The target was a VOC domain-containing protein from Bacteroidota.

Target sequence: MKEITKIKETCLYIKDLDAAKDFYHGKLGLGIIHHEPGKHIFFRAGSSVLLCFNPEDSKAKKSPPPHYAEGNQHFAFEVEQKDYDAVKAQIASLGIKIIDQLVWKSGQESFYFNDPEGNVLEFVPIGVWD

Starting antibody Fv, with each chain numbered sequentially: VH: EVQLVESGGGLVQPKGSLKLSCAASGFTFSGFSMNWVRQAPGKGLEWVARIQREIADYVTYYADSVKDRFTISRDDSQSMLYLQMNNLKTEDTAMYYCVRGDFQYWGQGTSVTVSS VL: DIQMTQSPASLSASVGETVTITCRASGNIEIFLAWFQQKQGKSPQLLVYNANNLDDGVPSRFSGSGSGTQYSLKINSLQPEDFGSYYCQHSTPTTTTFGGGTKLEIK

Folding the sequences together gives this model.
């Protein structure tokens, strides 16, 4: 299917949505698209969206089709190469521990960190996987 | 509980070889780069080698002092880190530590003595 | 090729004193500096990451500071369990460098 251009939505299942708001909006600066306290909060990540759901609320819904997961998930934010070093320094200055770093075959670097519930996040510069 | 347990140290003659092992538990081993760090008796800490994860093709990095003599490797299915040490020199005498990529967890170390 | 110069190499102090250990990098390492404590006969333990963040369980009498090329570890109201060796450390994805260490001895 050549018409597919990207994954538009990424979902997380978050028990403490207030902590997610403080982290994704407060620390990472993602804009809030929609917020229903106790149920879900949606964030803007460039041209894509991050959808955070309370898992008990989401799995109990009848419409739209329910979805649910447990455990730690992983995704990466993409940034321009010229911004990568500044983003990494900013993440560190917020007191967030960098839990791993890699050098890809392209010679580009990426780094990993956790959200409040232990999901594994990453920043990669444009060009990795190209 | 995160644990790193090294083994395989001992007494070896110069130009000899030795293989160190590190058994990891209490965390997802395959999710971290891994390091060896050594400490000669009465001296400071010296980084030796790093191995990246599978997604980065297990690329390795070495300190100049051990390059071409030491080989770091890992077995993610068994949660094991290894250090093959060849052409050993008296300067390689040290306590060798297995260290997780974020340097938060260190093993207890295994002692290597290179002496004639 | 970042080199870490740690000072002093040794330090004698009494319980209750405040001590400061410094670490200088040969180039800008931003805030990617850690401090480790090693008690005699034991493996090193992480104290501080990102220059000024205490690792879990580290007493508040420890504090890290600095940016760029100059960094410090301060220990307020020194306790008997604080004696040992201290190392600063900088890490990139490809290399890691430790300072030469500071041996903190009881006076």
């Amino acid at each position: 299917m050549k018409e597919i251009t990207k994954i538009k939505e990424t979902c997380l299942y978050i028990k403490d949505l207030d902590a997610a708001k403080d982290f994704y909006h407060g620390k990472l600066g993602l804009g809030i698209i929609h917020h229903e306290p106790g149920k879900h909060i949606f964030f803007r990540a460039g041209s894509s969206v991050l959808l955070c759901f309370n898992p008990e609320d989401s799995k109990a819904k009848k419409s739209p089709p329910p979805h649910y997961a447990e455990g730690n998930q992983h995704f990466a934010f993409e940034v321009e190469q010229k911004d990568y070093d500044a983003v990494k320094a900013q993440i560190a200055s917020l007191g967030i521990k960098i839990i791993d770093q890699l050098v890809w075959k392209s010679g580009q670097e990426s780094f990993y960190f956790n959200d409040p519930e232990g999901n594994v996040l990453e920043f990669v510069p444009i060009g990795v996987w190209d | 509980e995160v644990q790193l347990v090294e083994s395989g140290g001992g007494l070896v003659q110069p130009k000899g070889s030795l293989k160190l092992s590190c058994a990891a538990s209490g965390f997802t081993f395959s999710g971290f780069s891994m390091n060896w760090v050594r400490q000669a008796p009465g001296k400071g800490l010296e980084w030796v080698a790093r191995i990246q994860r599978e997604i980065a093709d297990y690329v390795t990095y070495y300190a100049d002092s051990v390059k071409d003599r030491f080989t770091i490797s890992r077995d993610d299915s068994q949660s094991m880190l290894y250090l093959q040490m060849n052409n050993l020199k008296t300067e390689d005498t040290a306590m060798y530590y297995c260290v997780r990529g974020d340097f938060q967890y260190w093993g207890q170390g295994t002692s290597v003595t290179v002496s004639s | 090729d970042i080199q870490m110069t740690q000072s002093p190499a040794s330090l004698s102090a009494s319980v209750g004193e405040t001590v400061t250990i410094t670490c200088r990098a040969s180039g800008n390492i931003e805030i990617f500096l850690a401090w480790f404590q090693q008690k005699q006969g034991k493996s090193p333990q992480l104290l501080v990451y990102n220059a000024n963040n205490l690792d879990d369980g580290v007493p508040s009498r420890f504090s890290g500071s600095g940016s760029g090329t100059q960094y410090s570890l301060k220990i307020n109201s020194l306790q008997p369990e604080d004696f040992g060796s201290y190392y600063c450390q900088h890490s990139t994805p490809t290399t890691t460098t430790f300072g030469g260490g500071t041996k903190l001895e009881i006076k």

Every structure and every effect on binding reported here came from computation, with no experiment behind it.

The first mutant carried light-chain P93L, replacing a CDR-L3 proline that rested against the target's strand residues Q101, V103 and E109. When P93L was applied, contact with the target was predicted to weaken sharply. The mutant could not be placed reliably, so its contacts were unknown, but leucine may have been too large for the space.

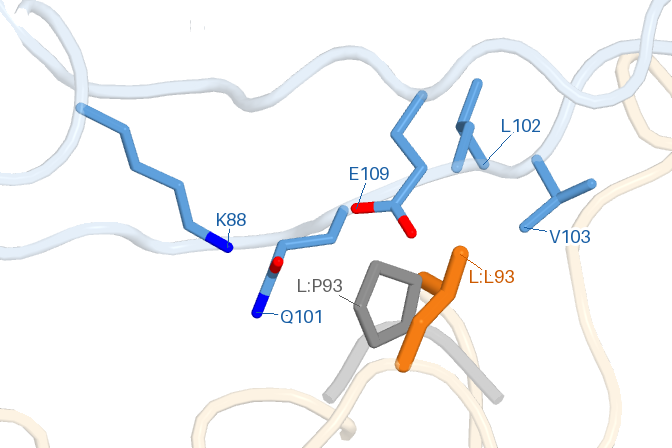
Light-chain P93L is shown near target Q101, V103 and E109, with the old side chain gray, the new one orange and target residues blue. Throughout, dashed lines are the polar contacts of just the one model drawn; the discussion ignores those that don't recur across predictions.

Heavy-chain Q104W + light-chain N50W replaced two polar residues. Q104 had hydrogen-bonded to target K97, while N50 lay against target A92 and hydrogen-bonded to the backbone of A92 and I96. With both tryptophans present, binding was expected to fall far below that of the incumbent, the best design so far. No dependable binding mode emerged. Lost hydrogen bonds and crowding by the large rings were both plausible causes, and neither substitution could be singled out.

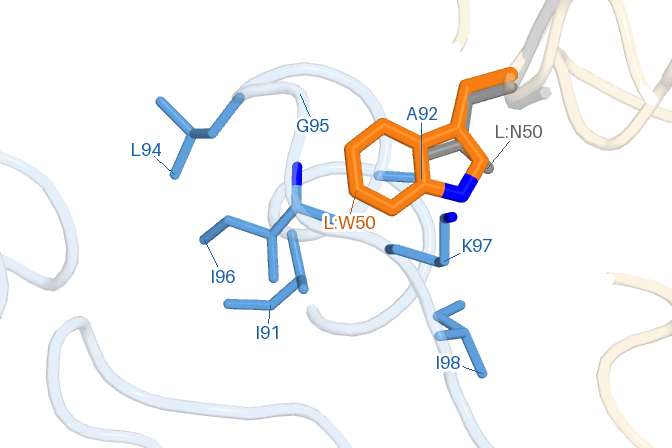
Light-chain N50W is overlaid on the earlier design's pose, near target A92, G95, I96 and K97.

Heavy-chain R53S + light-chain P93F again replaced the proline beside target Q101, V103 and E109. It also removed a CDR-H2 arginine that formed a salt bridge with target D100 and both touched and hydrogen-bonded to target Y112. Predicted affinity was greatly diminished versus the incumbent. The complex was too uncertain to interpret. Phenylalanine may have crowded the strand as leucine seemed to, though losing the arginine could also have contributed.

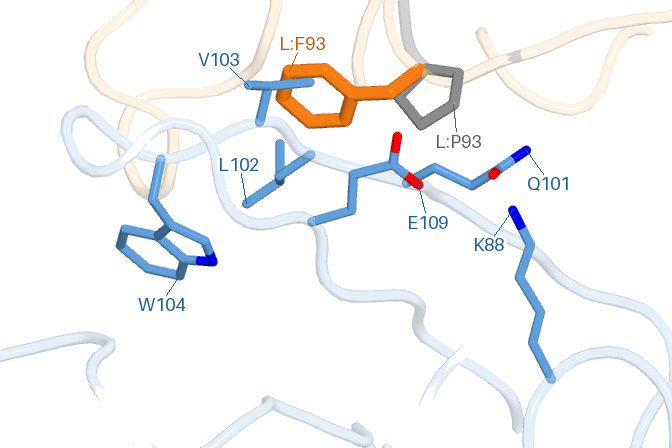
Light-chain P93F is overlaid on the earlier design's pose, near target Q101, V103 and E109.

Light-chain T94A shortened a CDR-L3 residue that only grazed target V103. According to the prediction, it made the binder no better or worse at holding the target. Alanine made no consistent contact, and heavy-chain Q52 moved its backbone hydrogen bond from target V103 to Q101. The threonine had probably contributed little.

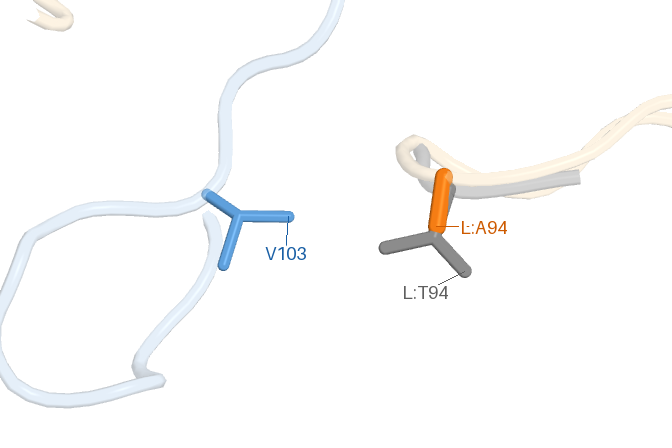
Light-chain T94A is shown beside target V103.

Heavy-chain D102Q altered a CDR-H3 aspartate that lay against target I99. With this substitution, modelled contact with the target persisted at about the same strength. The longer, uncharged glutamine reached across target I98, I99 and D100 and hydrogen-bonded to Q101, while heavy-chain Q52 picked up contact with target V103. These extra contacts brought no clear benefit, for reasons the structure did not reveal.

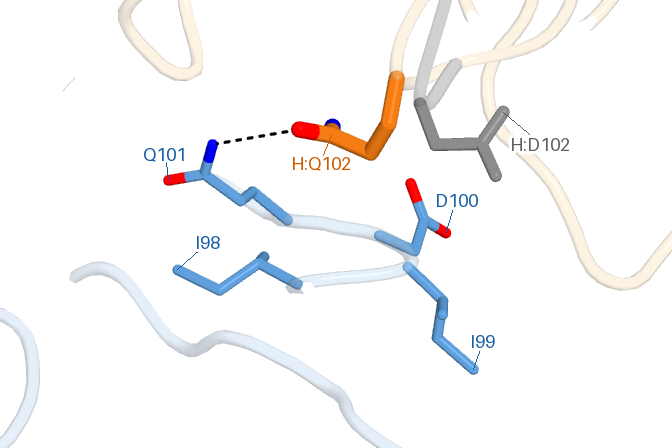
Heavy-chain D102Q is shown with target I98, I99, D100 and Q101.

Heavy-chain S33H + I55V + D102T changed all three heavy-chain loops. S33 had hydrogen-bonded to target D100, I55 had leaned on target W104 and W129, and D102 had touched target I99. Binding was expected to stay level with the incumbent. Histidine kept the D100 bond, added one to the Q101 backbone and met L102. However, valine reached only W104, and threonine scarcely brushed I99. Heavy-chain D57 also lost its salt bridge to target K105, and heavy-chain Q104 its bond to target K97. Gains and losses may have cancelled.

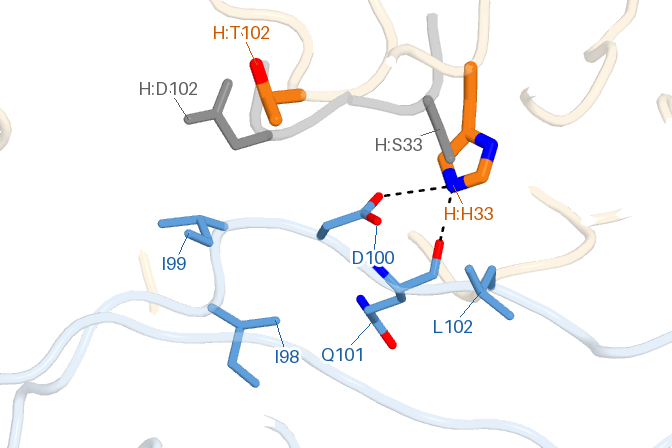
Heavy-chain S33H + D102T is shown along target I98 to L102.

Light-chain N53F replaced a CDR-L2 asparagine whose only partner was target G95, just past the end of a helix. Predicted affinity improved, and this mutant became the incumbent. The phenylalanine covered target S93, L94 and G95, and light-chain Y49 also settled against G95. Glycine leaves the backbone exposed, so a flat ring probably buried this surface better than a small amide had.

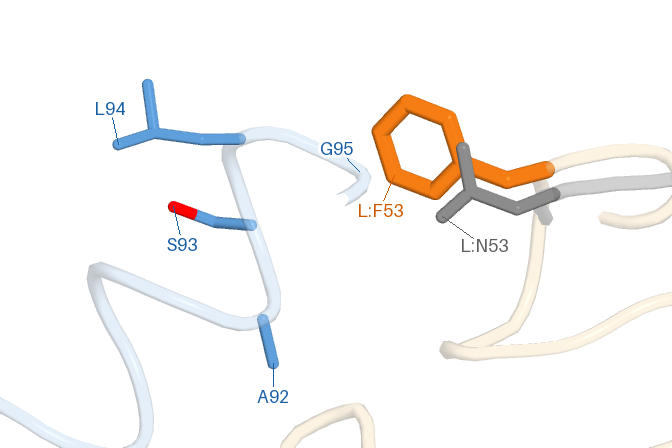
Light-chain N53F is shown with target A92, S93, L94 and G95.

Heavy-chain R53Y was made on the new incumbent, where the arginine formed a salt bridge with target D100, touched L102 and Y112, and hydrogen-bonded to Y112. According to the prediction, the binder became much worse at holding the target. Tyrosine hydrogen-bonded to D100 and still met L102, but the charge pairing and Y112 contacts were gone, as was the bond from heavy-chain Q104 to target K97. A rigid ring may have fitted poorly where a flexible chain had lain.

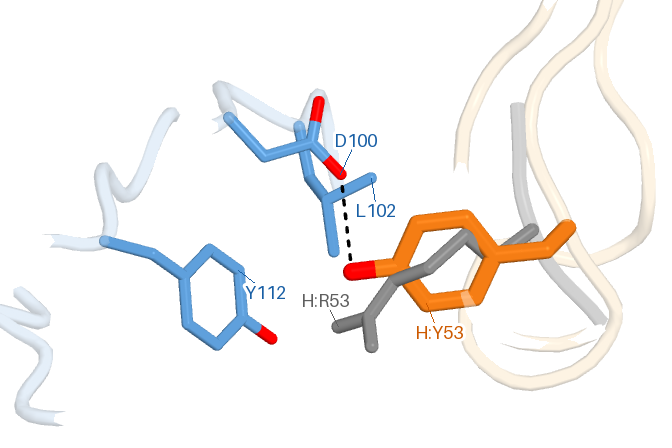
Heavy-chain R53Y is shown with target D100, L102 and Y112.

Heavy-chain S33T + D102Y changed the serine bonded to target D100 and the aspartate beside target I99. When both were applied, contact with the target was predicted to strengthen, and the pair was carried forward. Threonine bonded to D100 through both its backbone and its side chain, and also to the Q101 backbone. Tyrosine spread over I98, I99 and Q101 and hydrogen-bonded to Q101. A closer fit along this strand probably helped, though the credit could not be divided. Heavy-chain R53 lost its salt bridge to target D100, so that charge pair was apparently dispensable here.

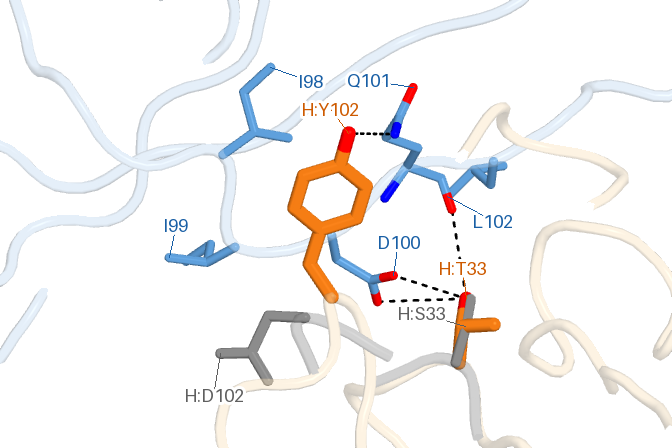
Heavy-chain S33T + D102Y is shown along target I98 to L102.

Heavy-chain G101A + heavy-chain Y102Q + light-chain P93T came next. The glycine had only skimmed target I99 and D100, the tyrosine had covered I98, I99 and Q101 and bonded to Q101, and the proline had touched Q101 and E109. Binding was expected to increase relative to the incumbent, and all three were kept. Alanine rested on D100, and glutamine lay along I98, I99 and D100. Threonine hydrogen-bonded to Q101 and E109 and nestled against both, as well as L102 and V103, while light-chain F32 lost contact with target I98. A compact hydroxyl-bearing residue plausibly suited the partly polar site where leucine and phenylalanine had fared badly, but its effect was not isolated.

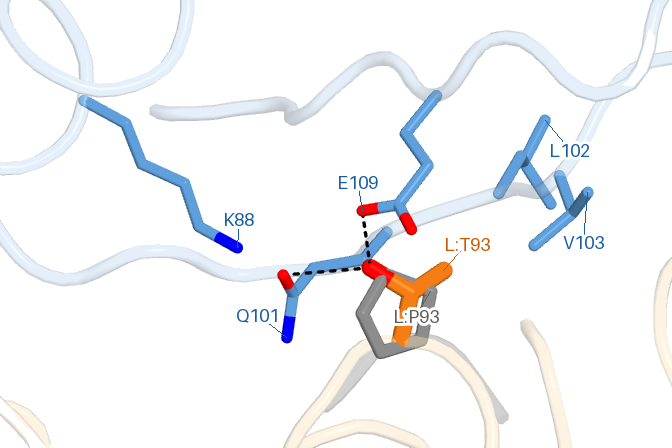
Light-chain P93T is shown with target Q101, L102, V103 and E109.

Heavy-chain Q102D + light-chain L33V + light-chain F53N restored two starting residues and shortened a leucine with no stable target contact. The glutamine had spanned target I98 to D100, and the phenylalanine S93 to G95. Predicted affinity diminished versus the incumbent. Aspartate touched only I99, asparagine only G95, and valine made no lasting contact. Light-chain Y49 left target G95, although heavy-chain Q104 regained its bond to target K97. Removing the ring probably contributed, given its earlier benefit alone, and an aspartate near the acidic D100 may have added to the cost.

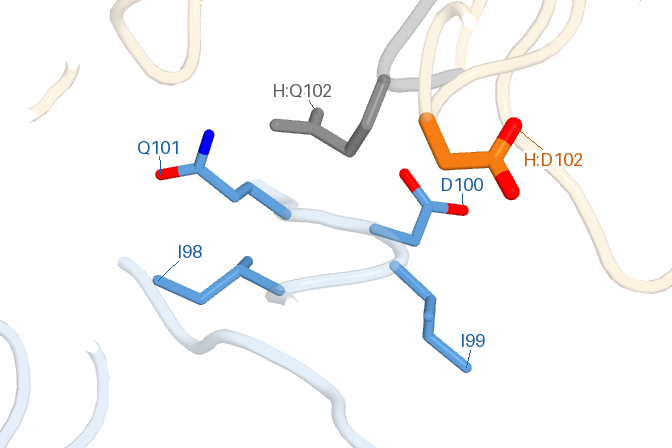
Heavy-chain Q102D is shown with target I98, I99, D100 and Q101.

Light-chain I31V + S91T altered an isoleucine lying on target A92 and S93 and a serine with no regular target partner. According to the prediction, the binder held the target about as well as before. Valine kept A92 but lost S93, threonine just reached target Q101, and heavy-chain Q102 gained contact with Q101 too. These changes were probably too small to matter.

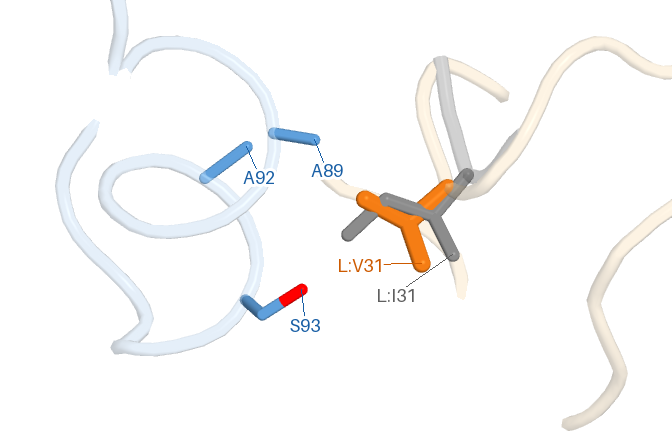
Light-chain I31V is shown with target A89, A92 and S93.

Heavy-chain R53M replaced an arginine that by now made only a hydrogen bond to target Y112. With methionine there, contact with the target was predicted to persist essentially unchanged. Methionine gave up that bond and lay against target L102, while heavy-chain T33 and Q102 gained contact with target D100 and Q101, respectively. A flexible, uncharged chain apparently sufficed here. Tyrosine had been tried while the salt bridge was still present, so its different outcome could have reflected either shape or context.

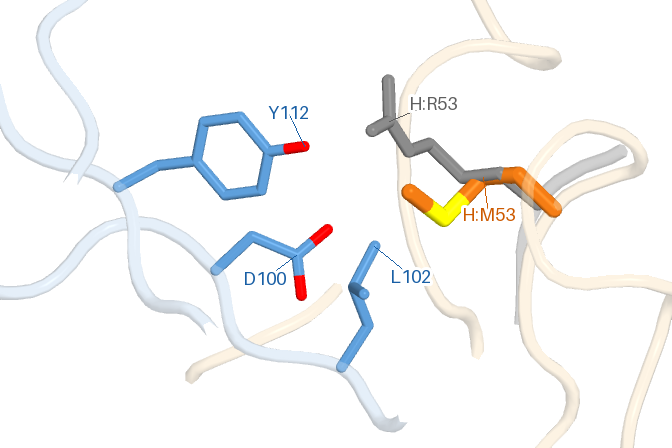
Heavy-chain R53M is shown with target D100, L102 and Y112.

Light-chain S91T was then tried alone, replacing the CDR-L3 serine that had no consistent contact. Binding was expected to stay level with the incumbent. Threonine again only brushed target Q101, and light-chain F32 recovered contact with target I98. The added methyl group seemed to offer little.

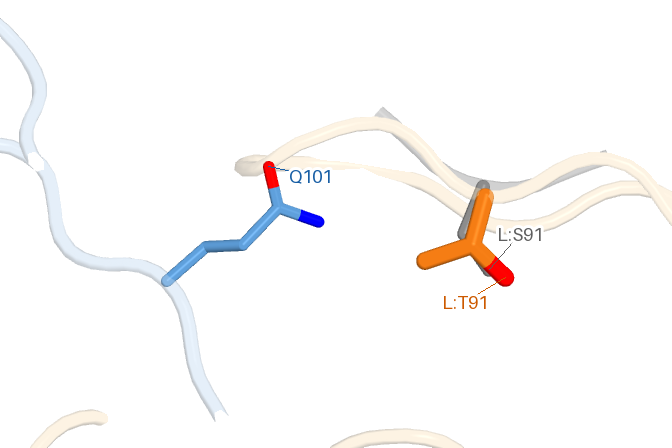
Light-chain S91T is shown beside target Q101.

The best design overall carried heavy-chain S33T + G101A + D102Q and light-chain N53F + P93T. It had a confidently modelled interface and was predicted to bind far better than the starting antibody.

Final sequence: VH: EVQLVESGGGLVQPKGSLKLSCAASGFTFSGFTMNWVRQAPGKGLEWVARIQREIADYVTYYADSVKDRFTISRDDSQSMLYLQMNNLKTEDTAMYYCVRAQFQYWGQGTSVTVSS VL: DIQMTQSPASLSASVGETVTITCRASGNIEIFLAWFQQKQGKSPQLLVYNANFLDDGVPSRFSGSGSGTQYSLKINSLQPEDFGSYYCQHSTTTTTTFGGGTKLEIK

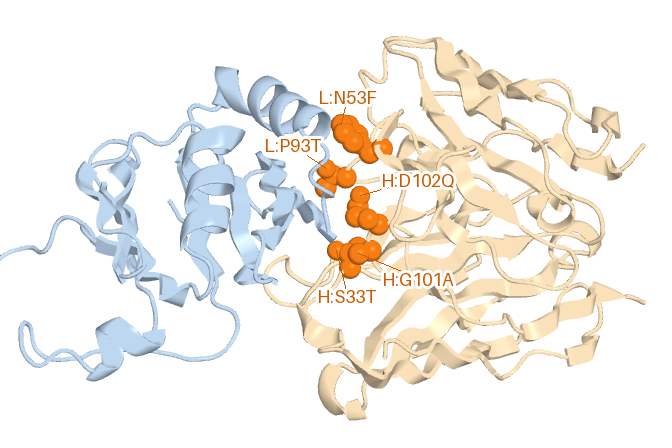
The final complex is shown with the target pale blue, the binder pale orange and the side chains that differ from the start as orange spheres.

The predictions favored a binder that covered two neighboring parts of the target. At the helix end and following loop, the clearest preference was for an aromatic ring at light-chain 53, over target S93 to G95. Around it, light-chain I31 and F32 covered the helix, N50 bonded to exposed backbone, and Y49 and D55 met target K97 through packing and charge.

Along target I98 to V103 and nearby E109, the predictions favored compact hydrogen-bonding threonines at heavy-chain 33 and light-chain 93, alanine at heavy-chain 101, and a longer neutral residue at heavy-chain 102, although these helped only in combinations. Heavy-chain Q52, I55 and A56 completed the interface at target L102 to W104 and W129. Heavy-chain 53 accepted flexible arginine or methionine in the final setting.

The predictions disfavored large hydrophobic residues at light-chain 93, tyrosine at heavy-chain 53, and paired tryptophans at heavy-chain 104 and light-chain 50. Small changes at light-chain 31, 91 and 94 made little computed difference.